Scientist: The site features a phenylalanine on an open strand edge, with helices close by. The target is an LSM domain-containing protein from Hexamita inflata, possibly just one domain of it.

Target sequence: MKLLSFLQGLKNQRVKIELKSHYVIEGTVSNVDAYMNVFLLNATIFNNGNELQKVDTIAIRGSTIADVQFSDDFNVDLYLSKAYSKEQAKQK

Starting minibinder, 69 residues: SNYPYRISFDFDKQVKELRKVKNKILSPKEAEKLLKILEKLKEKEKNGEEVSDDDFVDILMISLIIKNQ

The two are predicted to dock like this:
């Protein structure tokens, strides 16, 4: 469930998602449902670095995602803080 | 780029990338610790085990270390 919560935390943010099929989709996260369907607004679809089309909305099944590029500094800082605290506990 | 953070779920690729950069930014001891984490994640995926909250933090940390060296 952590992937679902991570994707939900990107709501209203622009992301670049690479699929296992190697298509890349760049858009604004509008919603992530309980089945891990990721809905993007104002999305651009790329293949092999070339823009194929722009769409107003697109739904992506989470199981098809290979990686996610994002800019959410707050959530990254929170997770890195957890990693630092965990590392300190192990070394003591 | 416009996206300073990337998270990847291709652990085989992550092992290869970590080995390429281990002596540049990590001590051998630190690098071996991260490689053991990746091998454990690969085994969990193979066995159908769920990724825990702590696993997700490790995945994010390793992805950030590997980015564009």
């Amino acid at each position: 469930m952590k992937l679902l919560s991570f994707l939900q935390g990107l709501k209203n943010q622009r992301v670049k998602i690479e699929l296992k099929s190697h298509y890349v989709i760049e858009g604004t996260v509008s919603n992530v449902d309980a089945y891990m369907n990721v809905f993007l607004l104002n999305a651009t679809i790329f293949n092999n670095g070339n823009e194929l089309q722009k769409v107003d909305t697109i739904a992506i099944r989470g199981s098809t995602i290979a990686d996610v590029q994002f800019s959410d500094d707050f959530n990254v800082d929170l997770y890195l803080s957890k990693a630092y605290s965990k590392e300190q506990a192990k070394q003591k | 780029s416009n996206y300073p953070y990337r998270i990847s779920f291709d652990f085989d690729k992550q092992v290869k990338e970590l080995r390429k950069v281990k002596n540049k930014i990590l001590s051998p001891k630190e690098a071996e610790k991260l490689l053991k984490i990746l091998e454990k994640l690969k085994e969990k995926e193979k066995n159908g085990e769920e990724v825990s909250d702590d696993d997700f933090v490790d995945i994010l940390m390793i992805s950030l270390i590997i980015k564009n060296q």

How do the two fit together?

Colleague: All structures and binding outcomes here are predictions from a modelled interface, not measurements. That phenylalanine is the target's F70. The binder lays a short strand alongside it, with Y5, I7 and F9 making backbone hydrogen bonds to target F70, V68 and A66. The binder's third helix rests against the target's helices around F6 and Y79.

Scientist: Each round changes the best binder so far, the reference. Is I7→V tolerated without loss of affinity?

Colleague: Yes, predicted affinity is about the same. Like isoleucine, valine is branched and suits a strand, and it still touches target F6 and F70 and pairs with V68. Binder Y5 loses its hydrogen bond to target D73 at no apparent cost. The reference keeps I7.

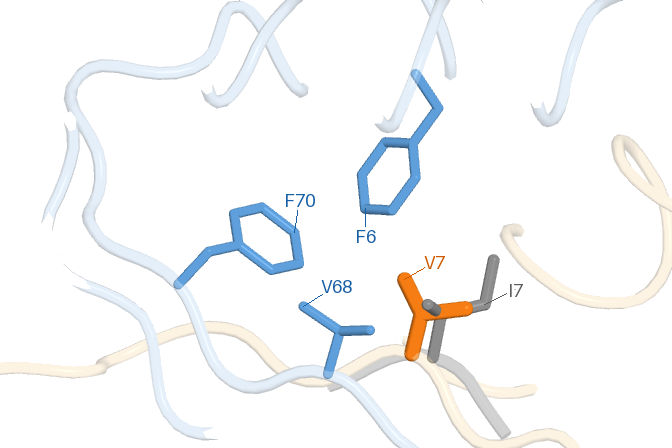
I7→V beside target F6, V68 and F70, with the old side chain in gray, the new one in orange and target residues in blue. Each close-up shows one of several predicted models, with close polar atoms joined by dashes; the text counts only contacts that most of the models share.

Scientist: Tighter or looser binding after Y5→N + I7→E + F9→Y?

Colleague: Much looser in the prediction, with no reliable placement of the binder. The original residues cover hydrophobic target side chains, including L3, F6, F70 and V76. All the replacements are more polar, and burying a glutamate could be costly, but no single change can be blamed. None is kept.

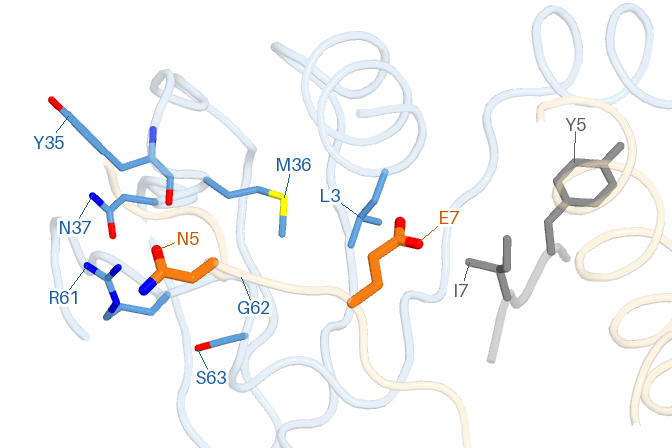
Y5→N + I7→E, overlaid on the earlier design's pose, with target L3, Y35, M36, N37, R61, G62 and S63.

Scientist: Is complex formation favoured or disfavoured by F56→L?

Colleague: Disfavoured, the model says. From the binder's third helix, F56 lies against target K2, F6 and Y79. Leucine is also hydrophobic, but may fit that patch less well. Its position is too uncertain to tell, and F56 stays.

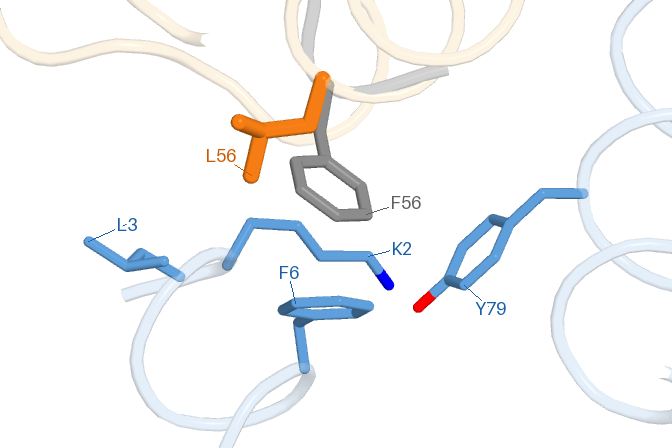
F56→L, overlaid on the earlier design's pose, with target K2, L3, F6 and Y79.

Scientist: Is F56→I something I'd regret ordering, binding-wise?

Colleague: Probably; predicted binding gets worse. Again there is no dependable pose to compare with the ring's contacts. In this reference, neither aliphatic replacement stands in for phenylalanine, so the change is dropped.

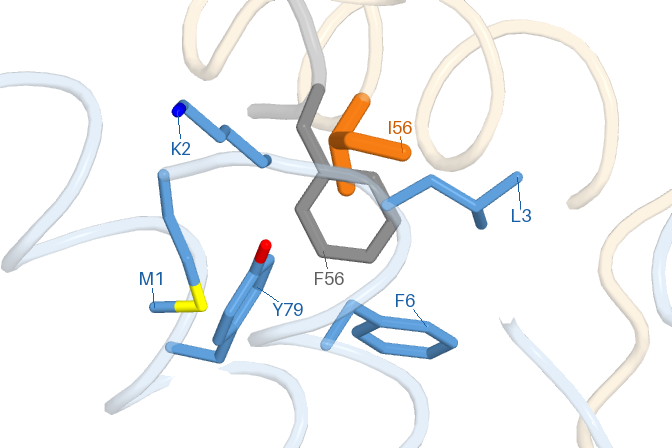
F56→I among target M1, K2, L3, F6 and Y79.

Scientist: Is V57→W tolerated?

Colleague: Yes, with computed affinity essentially unchanged. Valine touches target Y79 and A83, and tryptophan also reaches K2, K82 and K86, while binder Y5 again lets go of target D73. There seems to be room for bulk, but leaning on flexible lysines may earn little. We keep V57.

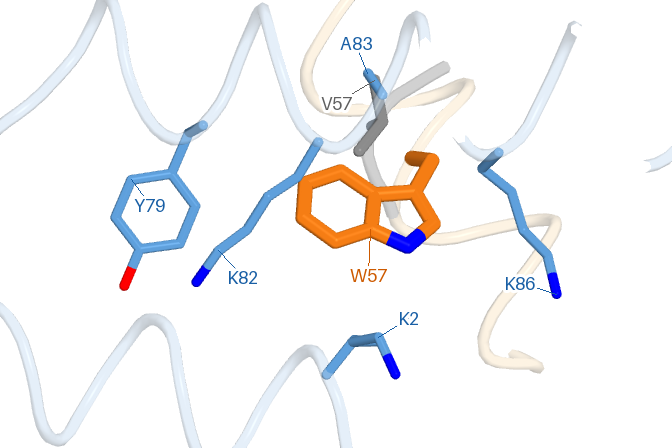
V57→W with target K2, Y79, K82, A83 and K86.

Scientist: Tighter or looser after Y5→E?

Colleague: Looser, as modelled, and the pose becomes uncertain. The tyrosine lies along target F70 through D73 and against V76. Glutamate would remove that ring and put a negative charge near target D72 and D73, and either could hurt. It is not adopted.

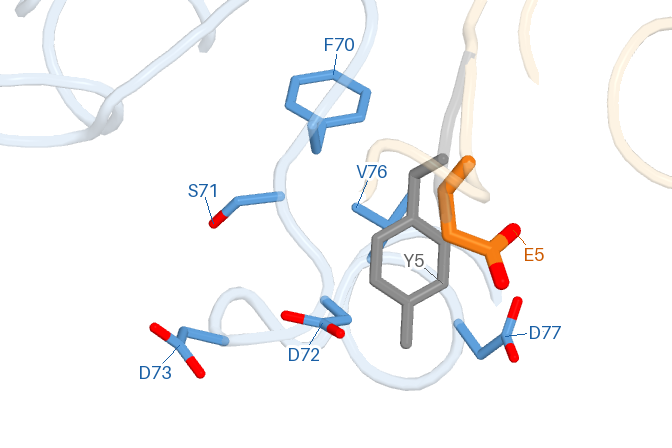
Y5→E near target F70, S71, D72, D73, V76 and D77.

Scientist: Does Y3→G favour or disfavour the complex?

Colleague: It is predicted to disfavour it strongly. From a binder loop, Y3 spreads over target R14, V15, K16, Q69 and F70 and hydrogen-bonds to E26. Glycine offers no side chain and makes the loop more flexible, which may be why no convincing pose emerges. Y3 remains.

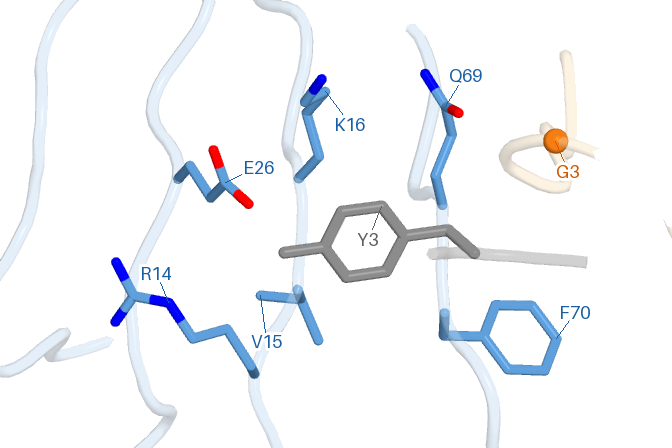
Y3→G, overlaid on the earlier design's pose, with target R14, V15, K16, E26, Q69 and F70.

Scientist: Would I regret ordering F9→I?

Colleague: Probably, since binding is expected to weaken. Just past the binder's strand, F9 touches target L3 and pairs with the backbone of A66. Isoleucine could in principle do both, and without a trustworthy pose the loss is unexplained. The reference is unchanged.

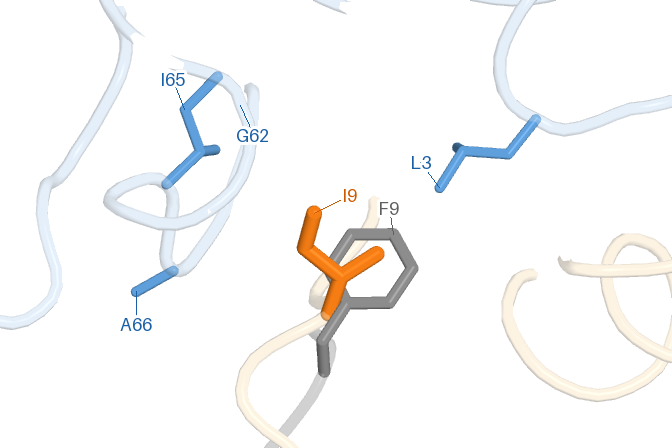
F9→I with target L3, G62, I65 and A66.

Scientist: Can affinity withstand I7→W?

Colleague: No, predicted affinity falls sharply, and the binder has no well-defined position. I7 sits between target F6 and F70 in the middle of the strand pairing. Since valine fits there, I infer a snug pocket where tryptophan would push the backbones apart. I7 stays.

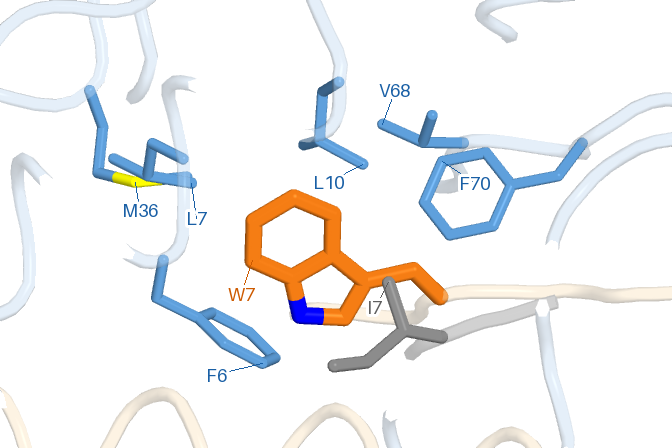
I7→W among target F6, L7, L10, M36, V68 and F70.

Scientist: Tighter or looser with Y5→F?

Colleague: Looser by prediction, with an unreliable pose. Only the hydroxyl goes, which suggests the hydrogen bond to target D73 matters. Yet that bond also disappears with I7→V and V57→W without harm, so it can't be the full explanation. We retain tyrosine.

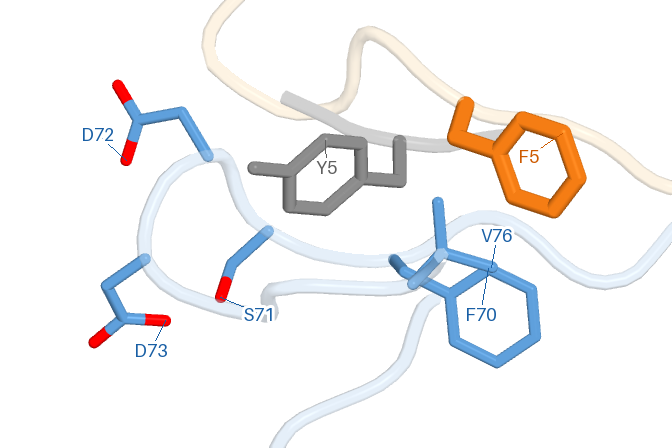
Y5→F beside target F70, S71, D72, D73 and V76.

Scientist: Is complex formation helped or hindered by Y5→L?

Colleague: Hindered, in the model, and its contacts can't be read with confidence. Leucine could offer a hydrophobic surface to target F70 and V76, but lacks both ring and hydroxyl. With glutamate and phenylalanine also falling short, this spot seems to prefer the whole tyrosine, which stays.

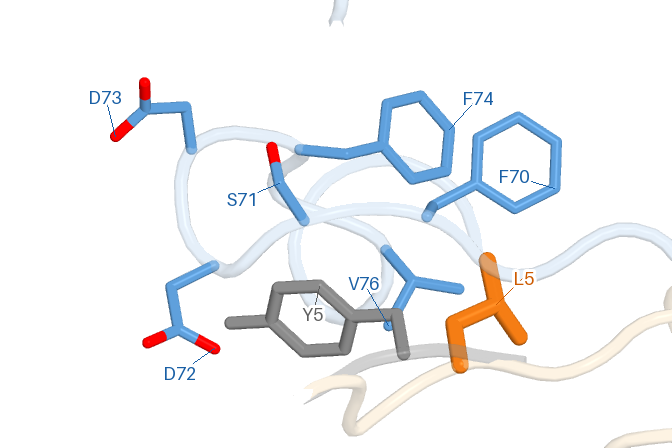
Y5→L beside target F70, S71, D72, D73, F74 and V76.

Scientist: Would I regret ordering K13→R + K33→R + L34→K?

Colleague: No, predicted binding improves. In the binder's first helix, K13 has no lasting contact, whereas R13 forms salt bridges with target E18 and D67. In the second, R33 preserves the lysine's bridge to target E87, and K34 joins it where leucine had no stable partner. Binder D53 also gains a hydrogen bond to the backbone of target K2. Matching the target's acidic residues plausibly helps, though the credit can't be divided. All three enter the reference.

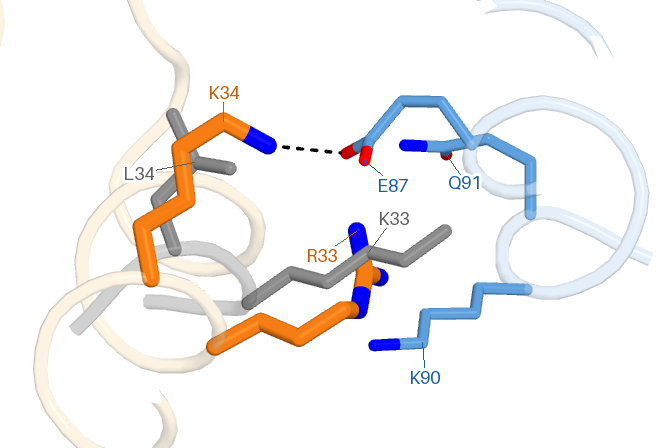
K33→R + L34→K with target E87, K90 and Q91.

Scientist: On this new reference, is F9→I tolerated?

Colleague: Yes, this time computed affinity is about level. Isoleucine keeps target L3 and the backbone bond to A66, and its packing shifts from A66 to I65. Binder D10 gains a backbone bond to A66, while binder S8 and D53 lose their hydrogen bonds to target D67 and K2. Perhaps the added salt bridges make this position more forgiving. With no gain, F9 stays.

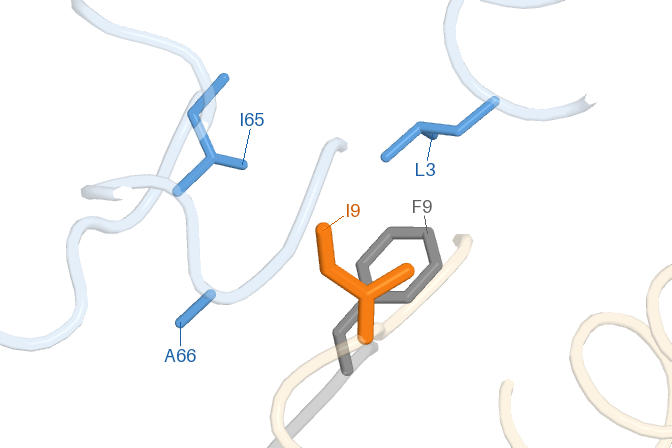
F9→I with target L3, I65 and A66.

Scientist: Tighter or looser after S8→L?

Colleague: Far looser, according to the prediction, with no credible pose. S8, on the binder's strand, hydrogen-bonds to target D67. The previous round loses that bond harmlessly, so I suspect the greater problem is a bulky, nonpolar group crowding the aspartate. Serine is retained.

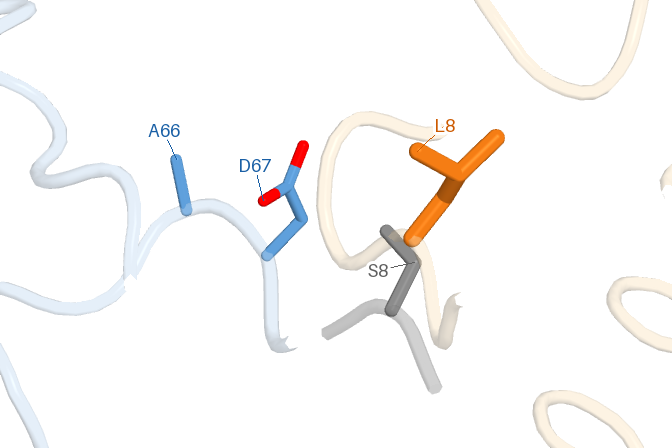
S8→L next to target A66 and D67.

Scientist: Is the complex favoured or disfavoured by F56→I on the current reference?

Colleague: Favoured, in this prediction. Here F56 touches only target F6, while isoleucine reaches K2, L3, F6 and Y79. Binder R6 and V57 also settle against target D67 and Y79 respectively, though S8 loses its bond to D67. The same change hurts the starting design, where the ring has broader contacts, so the best fit seems to depend on how the helix is seated. I56 is carried forward.

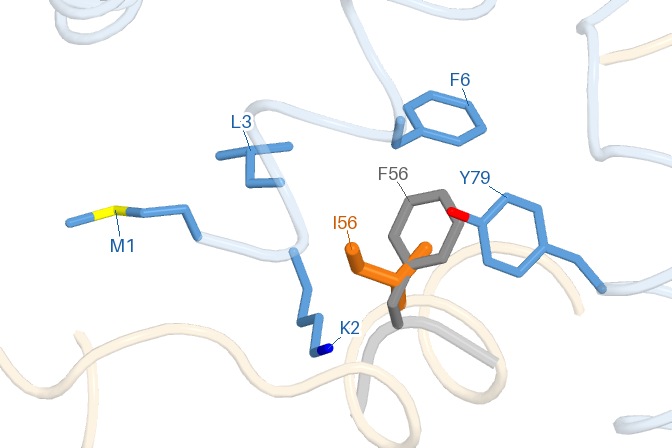
F56→I among target M1, K2, L3, F6 and Y79.

Scientist: Is Y3→R an order I'd regret?

Colleague: Very likely; modelled binding is much worse and the pose is in doubt. Arginine might pair with target E26, but it gives up the ring lying on V15, K16, Q69 and F70, and brings positive charge near R14 and K16. Together with glycine, this points to a need for tyrosine's flat surface and polar tip. Y3 stays.

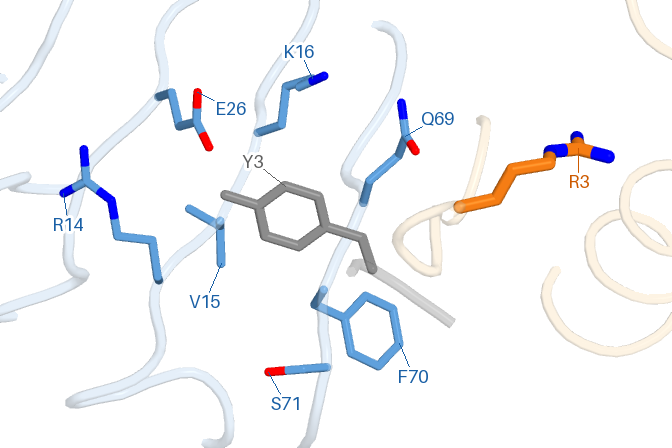
Y3→R, overlaid on the earlier design's pose, with target R14, V15, K16, E26, Q69, F70 and S71.

Scientist: Is E30→P tolerated without loss of affinity?

Colleague: No, affinity is predicted to drop. Binder E30 sits close to target E87, so removing its negative charge might seem helpful. Proline only grazes E87, and binder Y5 gains contact with target D72, neither of which explains the loss. Proline may disturb the helix carrying binder R33 and K34. We keep E30.

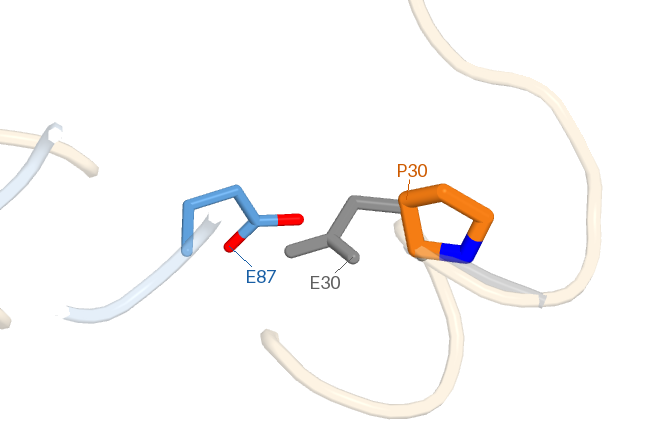
E30→P near target E87.

Scientist: Tighter or looser after L64→M?

Colleague: Tighter, as computed. In the binder's third helix, L64 only brushes target L80, and methionine has no persistent target contact, so the contacts don't account for the gain. A more flexible side chain might help the helix settle, but that is a guess. M64 joins the reference.

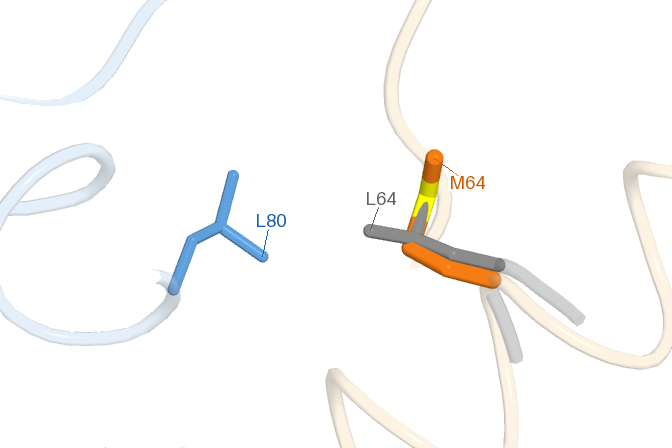
L64→M near target L80.

Scientist: Which design comes out best overall?

Colleague: The one with K13→R + K33→R + L34→K + F56→I + L64→M. It is predicted to bind far better than the start, with a confidently modelled interface.

Final sequence: SNYPYRISFDFDRQVKELRKVKNKILSPKEAERKLKILEKLKEKEKNGEEVSDDDIVDILMISMIIKNQ

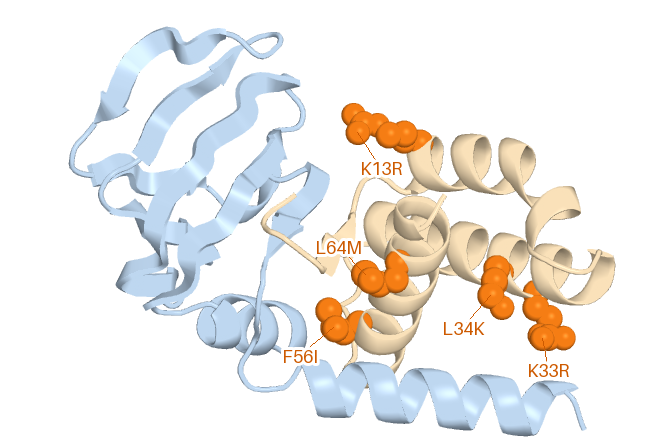
The whole final complex, with the target in pale blue, the binder in pale orange and side chains that differ from the start as orange spheres.

Scientist: So what does this target want from a binder?

Colleague: The predictions favour backbone pairing with target A66, V68 and F70, supported by tyrosines at binder positions 3 and 5. Position 7 suits a compact, branched hydrophobic residue against target F6 and F70. Position 8 does much better with serine than leucine, and position 9 suits phenylalanine against target L3, with isoleucine acceptable only once the charged changes are in.

They also favour hydrophobic side chains at binder positions 56, 57 and 60 over target F6, Y79, L80 and A83. Isoleucine is preferred at 56 only in the later design, and methionine at 64 helps for unclear reasons. Around that core, charges are complementary: binder R6 meets target D67, R13 meets E18, R33 and K34 meet E87, and D54 and D58 meet K86.

On these predictions, avoid replacing either tyrosine, putting bulk at 7 or 8, making the strand's hydrophobic contacts polar, or placing proline at 30. Extra contact alone, as with tryptophan at 57, brings no predicted gain.